Target, an SRPBCC family protein from Favolaschia claudopus: MSSIRETNYVHDIKALAQYPDAECELEIFLTVHAGHWGIAWPVWAPGVARSPRNQAGYKYIDILPDTNNNFAFRLSIRLNGANTVRRWNKFPVGTLGLLDRNLLIEIAKSDDTVAIDTSGTEAGDCRRCVANTLIMMTKKRIARGRLSEQAVRAAIGTANSLL

Starting binder: MPTKKQFEEMIKFLGEMLEKFNENYALRTGAGIQKALRAARSVAIENGASEADIRKVDSLYELAKSGKPADLDAVLFELDMLRLKFFKEARRA

Co-folded model of the target and the binder:
Amino acid sequence: MSSIRETNYVHDIKALAQYPDAECELEIFLTVHAGHWGIAWPVWAPGVARSPRNQAGYKYIDILPDTNNNFAFRLSIRLNGANTVRRWNKFPVGTLGLLDRNLLIEIAKSDDTVAIDTSGTEAGDCRRCVANTLIMMTKKRIARGRLSEQAVRAAIGTANSLL
Amino acid sequence: MPTKKQFEEMIKFLGEMLEKFNENYALRTGAGIQKALRAARSVAIENGASEADIRKVDSLYELAKSGKPADLDAVLFELDMLRLKFFKEARRA
Repeated sequence: MSSIRETNYVHDIKALAQYPDAECELEIFLTVHAGHWGIAWPVWAPGVARSPRNQAGYKYIDILPDTNNNFAFRLSIRLNGANTVRRWNKFPVGTLGLLDRNLLIEIAKSDDTVAIDTSGTEAGDCRRCVANTLIMMTKKRIARGRLSEQAVRAAIGTANSLL
Repeated sequence: MPTKKQFEEMIKFLGEMLEKFNENYALRTGAGIQKALRAARSVAIENGASEADIRKVDSLYELAKSGKPADLDAVLFELDMLRLKFFKEARRA
């Protein structure tokens, strides 16, 4: 079974509620940390001015195998600290408004992002799922912001060079 | 170097441990995570984990000491990265 499935293990419902996604257009990043890829954009605590100084952390998407070796979608809040997303390699891929970031999350959940080459069966499958998510988003009608295939593929190329 | 079965044992232990913290936020304390890291260290040693991997577990133990939410979040994320590393190694063993 090679489909991506949502599980309780891969969500932080409490943290997601504490750091609501901003209504404005935000820059979207491909992240690389120890060969693991993810998608990130900034979050703030409610009622705080949305400046870089006040950023609480990142809303974070990644894909990784669960205990049954199925790829699992994860949506989380990664708070800023000494050893967190703030310090990781991040490559801008574009900007998306709130509705478009919600669409990106739905794309990341879908079975269509799964890297089907099960003979490849490496951590690369998790990276390919992230890459496929971003590429698929470039083909959608974006209401607010810009996410070009050229920028996404450039970021993927750079992330691959770090392996 | 661990065997495939030894990697799989470490993967299972780490996965079950991380699931517990995801399901029960009251356990996400410096002390709670340090207790789990001591158990993870023992399991890793029993299954032949490298000195580098044991040093990683020890560094996470020290990071968890602060009890700060961002540090605890980082510790749990790095344990997932260790689990993924073992997952990759098990497939090659």

Every structure and every shift in binding described here comes from computer prediction, with nothing measured.

## Step 1: Positions 78 and 80

Problem: With binder glutamate 78 to arginine and aspartate 80 to glutamine, does the variant retain less predicted affinity than the starting design, our first incumbent?

Solution: Yes, far less, and it has no reliable bound structure. In the incumbent's fourth helix, Glu78 hydrogen-bonds to target His33, while Asp80 forms a salt bridge with target Arg74. Removing both negative charges and adding a positive one near that arginine probably spoils the match. Both changes are dropped.

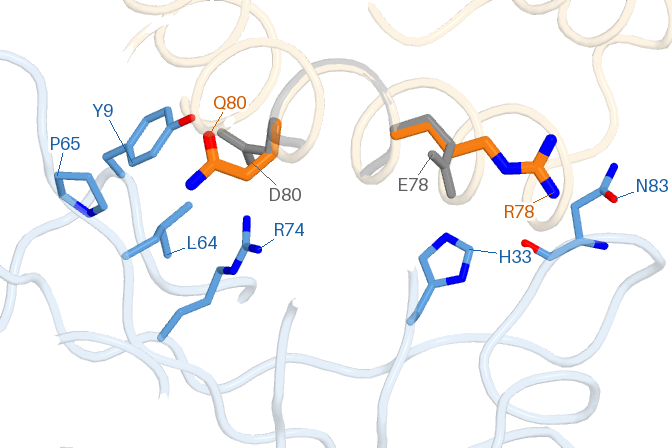
Glutamate 78 to arginine and aspartate 80 to glutamine are overlaid on the earlier pose near target His33 and Arg74, with old side chains gray, new ones orange and target residues blue. Dashes in these pictures mark polar contacts in a single prediction; a bond that most other predictions lack is treated as absent in the text.

## Step 2: Positions 73 and 83

Problem: Should we expect binder aspartate 73 to glutamine and arginine 83 to threonine to keep, gain or lose binding?

Solution: The variant is likely to lose heavily and cannot be placed with confidence, so the incumbent stays. On helix 4, binder Asp73 pairs with target Arg78, and binder Arg83 hydrogen-bonds to the backbone of target Pro65. Glutamine lacks the charge and threonine the reach; either could matter.

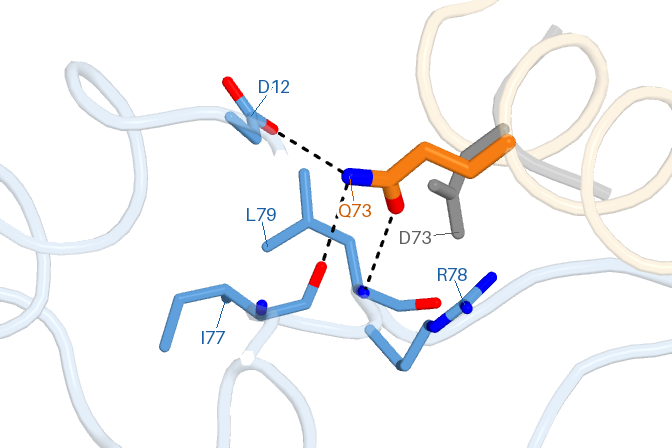
Aspartate 73 to glutamine is shown beside target Arg78 and Leu79.

## Step 3: Positions 70 and 87

Problem: Do binder alanine 70 to aspartate and phenylalanine 87 to leucine favour or disfavour binding?

Solution: They strongly disfavour predicted binding, yielding no trustworthy complex, and are discarded. Toward opposite ends of helix 4, Ala70 rests on target Leu79 and Phe87 on target Pro65 and Asn69. A charge beside leucine may be costly, as may losing the aromatic ring.

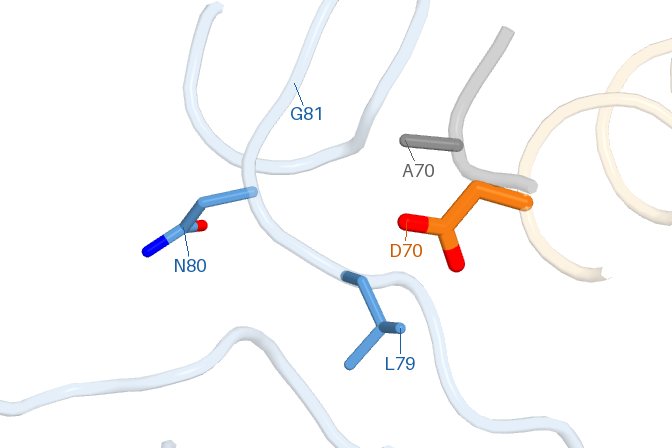
Alanine 70 to aspartate appears with target Leu79, Asn80 and Gly81.

## Step 4: Positions 77 and 83

Problem: Is there any binding penalty from binder phenylalanine 77 to tyrosine and arginine 83 to valine?

Solution: Yes, a large predicted one, with the docking left uncertain. The incumbent keeps Phe77, which nestles from helix 4 among target His33, Tyr60, Arg78 and Trp88. An added hydroxyl may fit poorly there, but valine also cannot make binder Arg83's side-chain hydrogen bond and is less suited to helices.

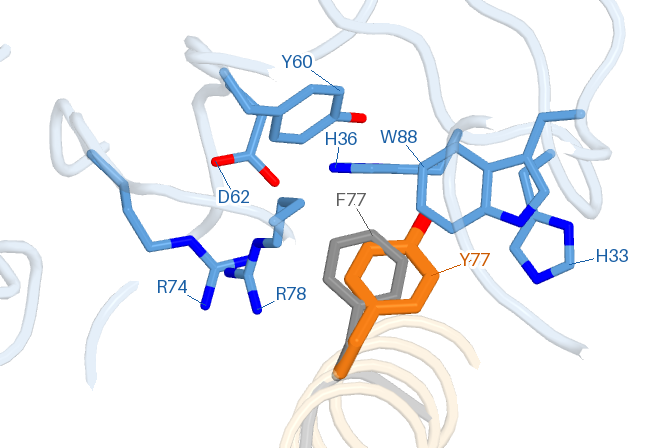
Phenylalanine 77 to tyrosine is overlaid on the earlier pose among target His33, Tyr60, Arg78 and Trp88.

## Step 5: Positions 70 and 87

Problem: Does a binder carrying alanine 70 to methionine and phenylalanine 87 to leucine retain less affinity than the incumbent?

Solution: Yes, it is predicted to retain far less, and is set aside without a dependable pose. Methionine is nonpolar like target Leu79, but may be too long for binder Ala70's place. Because this step shares Leu87 with step 3, the two positions cannot be separated here.

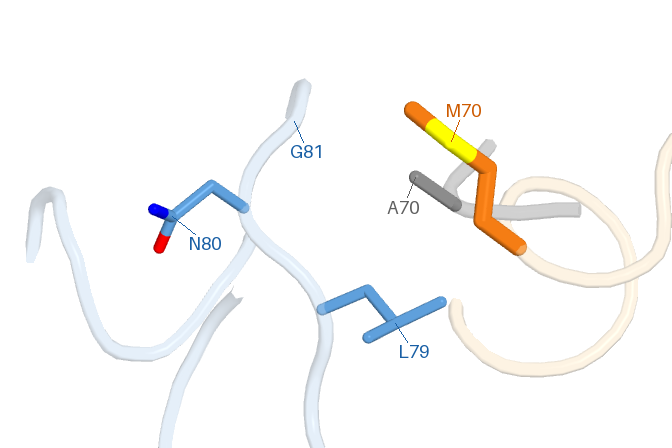
Alanine 70 to methionine is drawn near target Leu79, Asn80 and Gly81.

## Step 6: Positions 10 and 83

Problem: Is the binder expected to keep, gain or lose binding with methionine 10 to leucine and arginine 83 to glutamine?

Solution: It is likely to lose a great deal; no convincing complex emerges and the incumbent stands. Binder Met10, in helix 1, has no consistent target partner, so any effect there may act through the fold. Glutamine might also fall short of the target Pro65 backbone that binder Arg83 reaches.

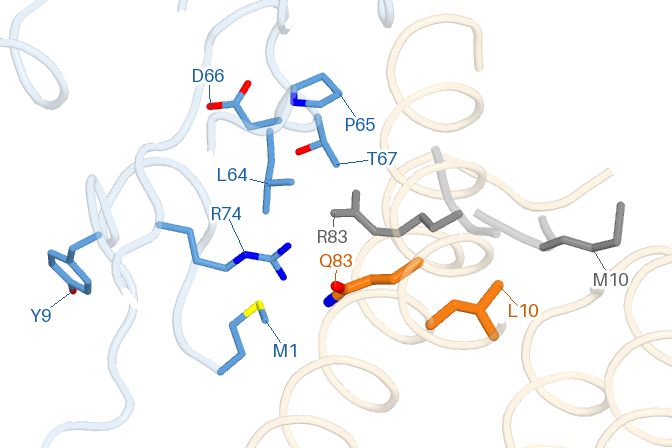
Methionine 10 to leucine and arginine 83 to glutamine appear with target Tyr9, Leu64 and Pro65.

## Step 7: Positions 63 and 88

Problem: Would you say binder leucine 63 to glutamate and lysine 88 to histidine favour or disfavour binding?

Solution: They favour predicted binding, and both enter the incumbent. In helix 3, Leu63 only grazes target Asn83, whereas Glu63 hydrogen-bonds to it. In helix 4, Lys88 sits near the similarly charged target Arg127, whereas the mostly neutral His88 lies against target Ala123. The new bond, reduced repulsion or both could explain the gain.

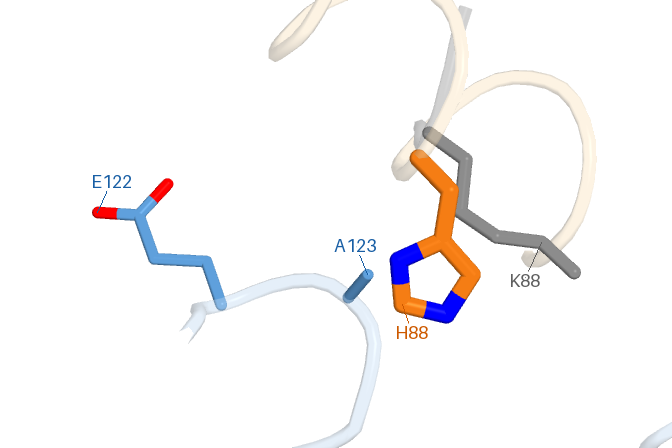
Lysine 88 to histidine is shown beside target Glu122 and Ala123.

## Step 8: Positions 78 and 87

Problem: Any binding penalty from binder glutamate 78 to aspartate and phenylalanine 87 to leucine?

Solution: None; the prediction is a bonus, and both are carried forward. The shorter Asp78 keeps the hydrogen bond to target His33 but no longer packs against it. Leu87 holds target Pro65 while giving up the incumbent's contacts with Asn69 and Phe71.

Elsewhere, binder Phe77 gains target His36 and binder Met81 gains target Ala34, although binder Tyr25 loses its hydrogen bond to target Asp12. Perhaps the middle of helix 4 seats better. Tolerance of Leu87 also casts suspicion on position 70 in steps 3 and 5, though the background differs.

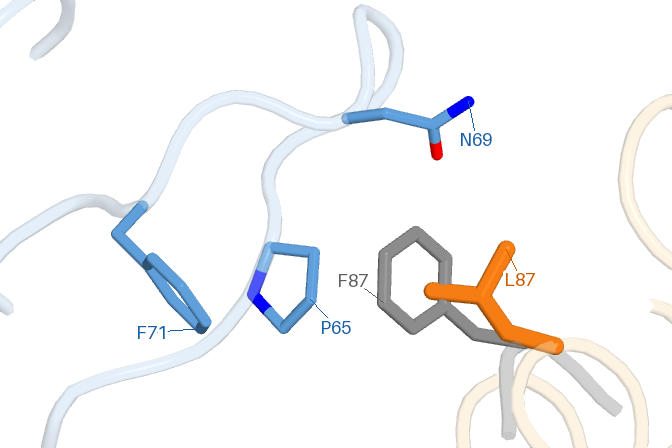
Phenylalanine 87 to leucine appears with target Pro65, Asn69 and Phe71.

## Step 9: Positions 70 and 87

Problem: After binder alanine 70 to leucine and leucine 87 to proline, does less affinity remain?

Solution: Yes, predicted affinity falls far below the incumbent's, with no secure placement, and neither change survives. Leu70 may crowd target Leu79. Proline lacks the backbone hydrogen a helix uses, so it could also distort the stretch where binder Leu87 meets target Pro65.

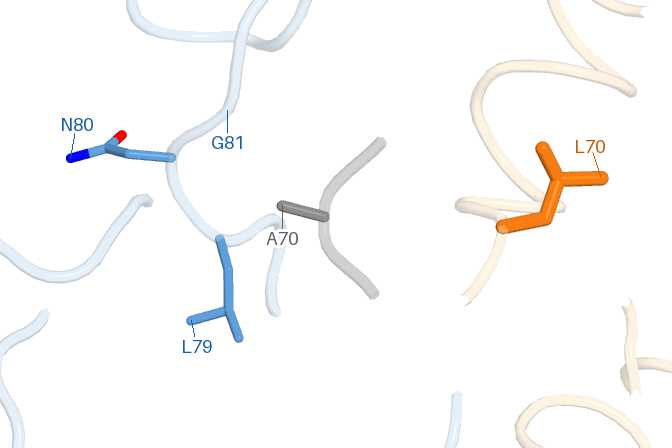
Alanine 70 to leucine is overlaid on the earlier pose beside target Leu79.

## Step 10: Positions 25 and 80

Problem: Will binder tyrosine 25 to proline and aspartate 80 to glutamate keep, gain or lose binding?

Solution: The variant is likely to keep about the same binding, so the incumbent remains. Glu80 preserves the salt bridge to target Arg74, while Pro25, in a loop, gives up tyrosine's contact with target Asp12. Binder Arg83's hydrogen bond to target Pro65 disappears too, suggesting that losing this bond alone does not explain steps 2, 4 and 6.

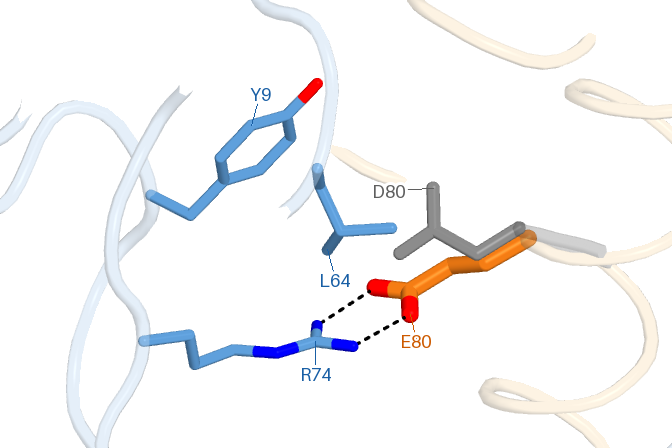
Aspartate 80 to glutamate is drawn with target Tyr9, Leu64 and Arg74.

## Step 11: Positions 78 and 81

Problem: Is binding favoured or disfavoured by binder aspartate 78 to tyrosine and methionine 81 to threonine?

Solution: It is sharply disfavoured in the prediction, which offers no credible pose, and the pair is rejected. A bulky ring replaces the small acid bonded to target His33. Short, branched threonine probably cannot cover target Ala34 and His36 as Met81 does. Either could unseat helix 4.

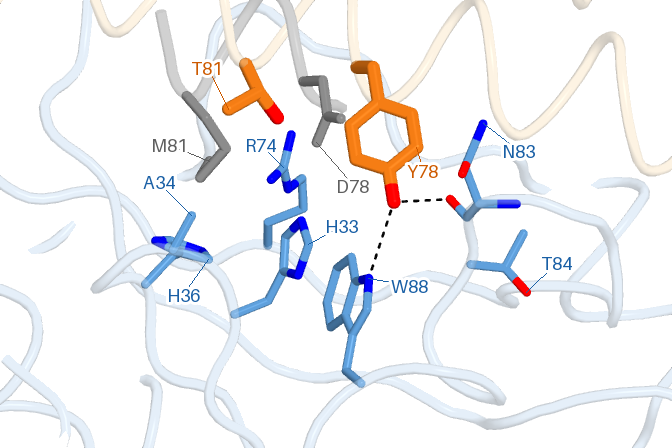
Aspartate 78 to tyrosine and methionine 81 to threonine appear near target His33, Ala34 and His36.

## Step 12: Positions 74 and 83

Problem: Do binder alanine 74 to asparagine and arginine 83 to methionine carry any binding penalty?

Solution: Yes, a heavy computed penalty, leaving the bound arrangement unresolved and the incumbent in place. Ala74, on helix 4, only brushes target Asn83 and Thr84, and asparagine may need more room. Methionine cannot reproduce arginine's bond to target Pro65. The contacts do not settle the cause.

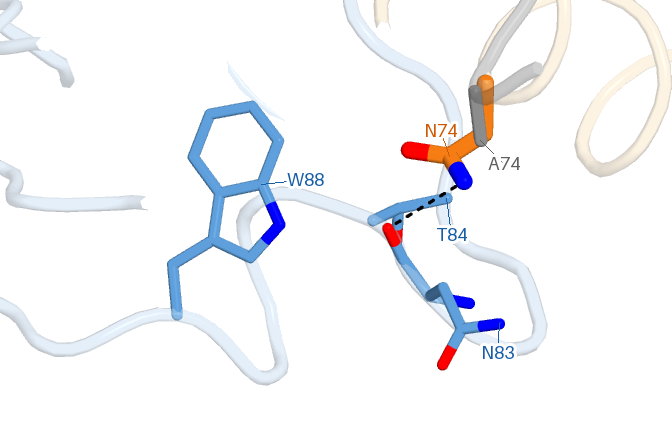
Alanine 74 to asparagine is shown with target Asn83, Thr84 and Trp88.

## Step 13: Positions 77 and 84

Problem: Does the binder hold less affinity with phenylalanine 77 to glutamate and leucine 84 to glutamate?

Solution: Yes, much less is predicted, with no reliable docking, so both are abandoned. Binder Phe77 lies in a largely aromatic pocket including target Tyr60 and Trp88, and Leu84, further along helix 4, covers target Leu64 and Pro65. Glutamates would probably pay dearly to shed water against these surfaces.

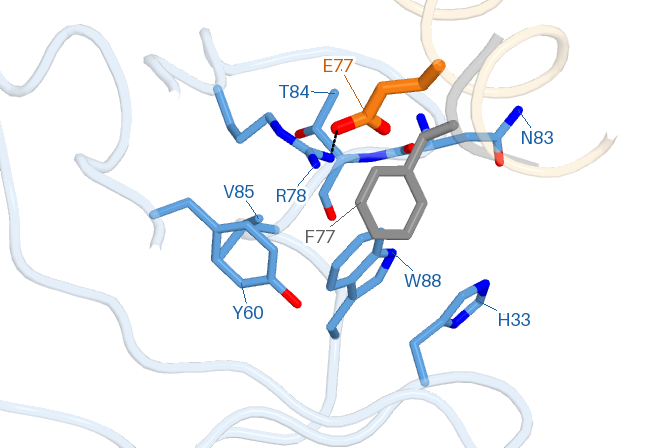
Phenylalanine 77 to glutamate appears among target His33, Tyr60, Arg78 and Trp88.

## Step 14: Positions 25 and 80

Problem: Do you expect binder tyrosine 25 to proline and aspartate 80 to alanine to keep, gain or lose binding?

Solution: A large loss is likely, with no well-defined complex, and the incumbent is kept. This variant differs from step 10's only in having alanine instead of glutamate at 80. Alanine cannot pair with target Arg74, so the comparison suggests that the salt bridge is important.

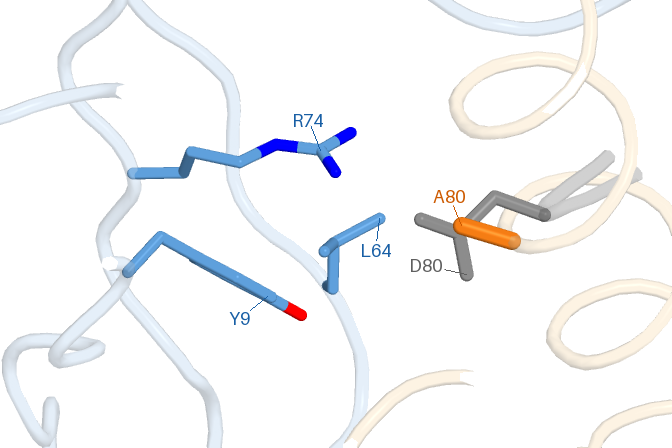
Aspartate 80 to alanine is shown near target Tyr9, Leu64 and Arg74.

## Step 15: Positions 63 and 87

Problem: Do binder glutamate 63 to glutamine and leucine 87 to tryptophan favour or disfavour binding?

Solution: They are predicted to do neither and are not adopted. Gln63 still hydrogen-bonds to target Asn83, so that bond apparently needs no charge. Trp87 retains target Pro65, adds Phe71 and hydrogen-bonds to Asn69. Binder Ala74 and Leu84 gain packing on target Asn83 and His36 respectively, while binder Asn22 loses its packing on target Tyr9. Added contact need not improve a prediction.

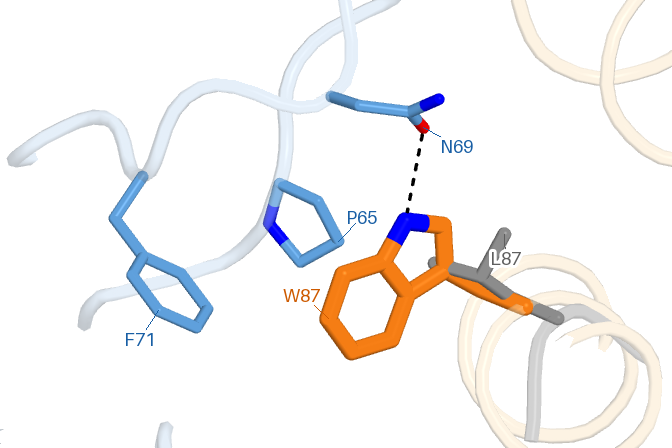
Leucine 87 to tryptophan is drawn beside target Pro65, Asn69 and Phe71.

## Step 16: Positions 19 and 91

Problem: Any binding penalty from binder glutamate 19 to serine and arginine 91 to proline?

Solution: Essentially none is predicted, and no bonus either, so the incumbent stays. In helix 1, Ser19 loses a glancing touch on target Thr67. Near the end of helix 4, Pro91 loses arginine's packing and salt bridge with target Glu122. These peripheral contacts seem to contribute little, perhaps because water competes for them.

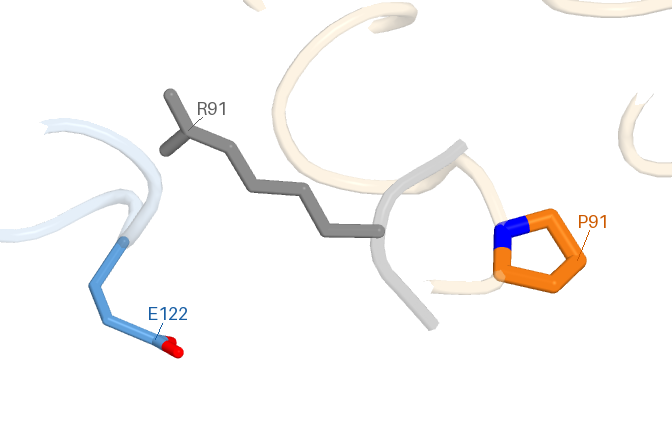
Arginine 91 to proline appears beside target Glu122.

## What the target wants

The best design combines steps 7 and 8: leucine 63 to glutamate, glutamate 78 to aspartate, phenylalanine 87 to leucine and lysine 88 to histidine. It is predicted to bind far better than the start, through a confidently modelled interface.

Final binder: MPTKKQFEEMIKFLGEMLEKFNENYALRTGAGIQKALRAARSVAIENGASEADIRKVDSLYEEAKSGKPADLDAVLFDLDMLRLKFLHEARRA

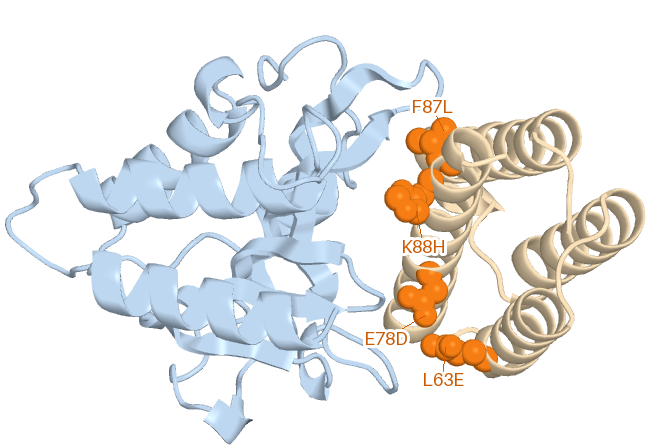
The final complex shows the target in pale blue and the binder in pale orange, with side chains that differ from the start as orange spheres.

The predictions favour an interface carried by binder helix 4. Its nonpolar face puts Phe77 among target His33, His36, Tyr60, Arg78 and Trp88, Met81 on target Ala34 and His36, and Leu84 on target Leu64 and Pro65. Binder position 87 accommodates leucine or an aromatic ring against target Pro65, while 70 and 74 appear best left small.

Around this face, the favoured binder has acids: Asp73 for target Arg78, Asp78 for target His33 and, with the clearest evidence, aspartate or glutamate at 80 for target Arg74. It also offers target Asn83 a hydrogen-bond partner from position 63 and has histidine in place of lysine at 88.

The predictions argue against charging the nonpolar face, removing those acids, enlarging binder positions 70 or 74, or placing proline at 87. Keeping binder Arg83 is prudent, since every variant replacing it fares poorly, although its hydrogen bond seems dispensable. Because the changes come in pairs, most of these preferences remain inferences.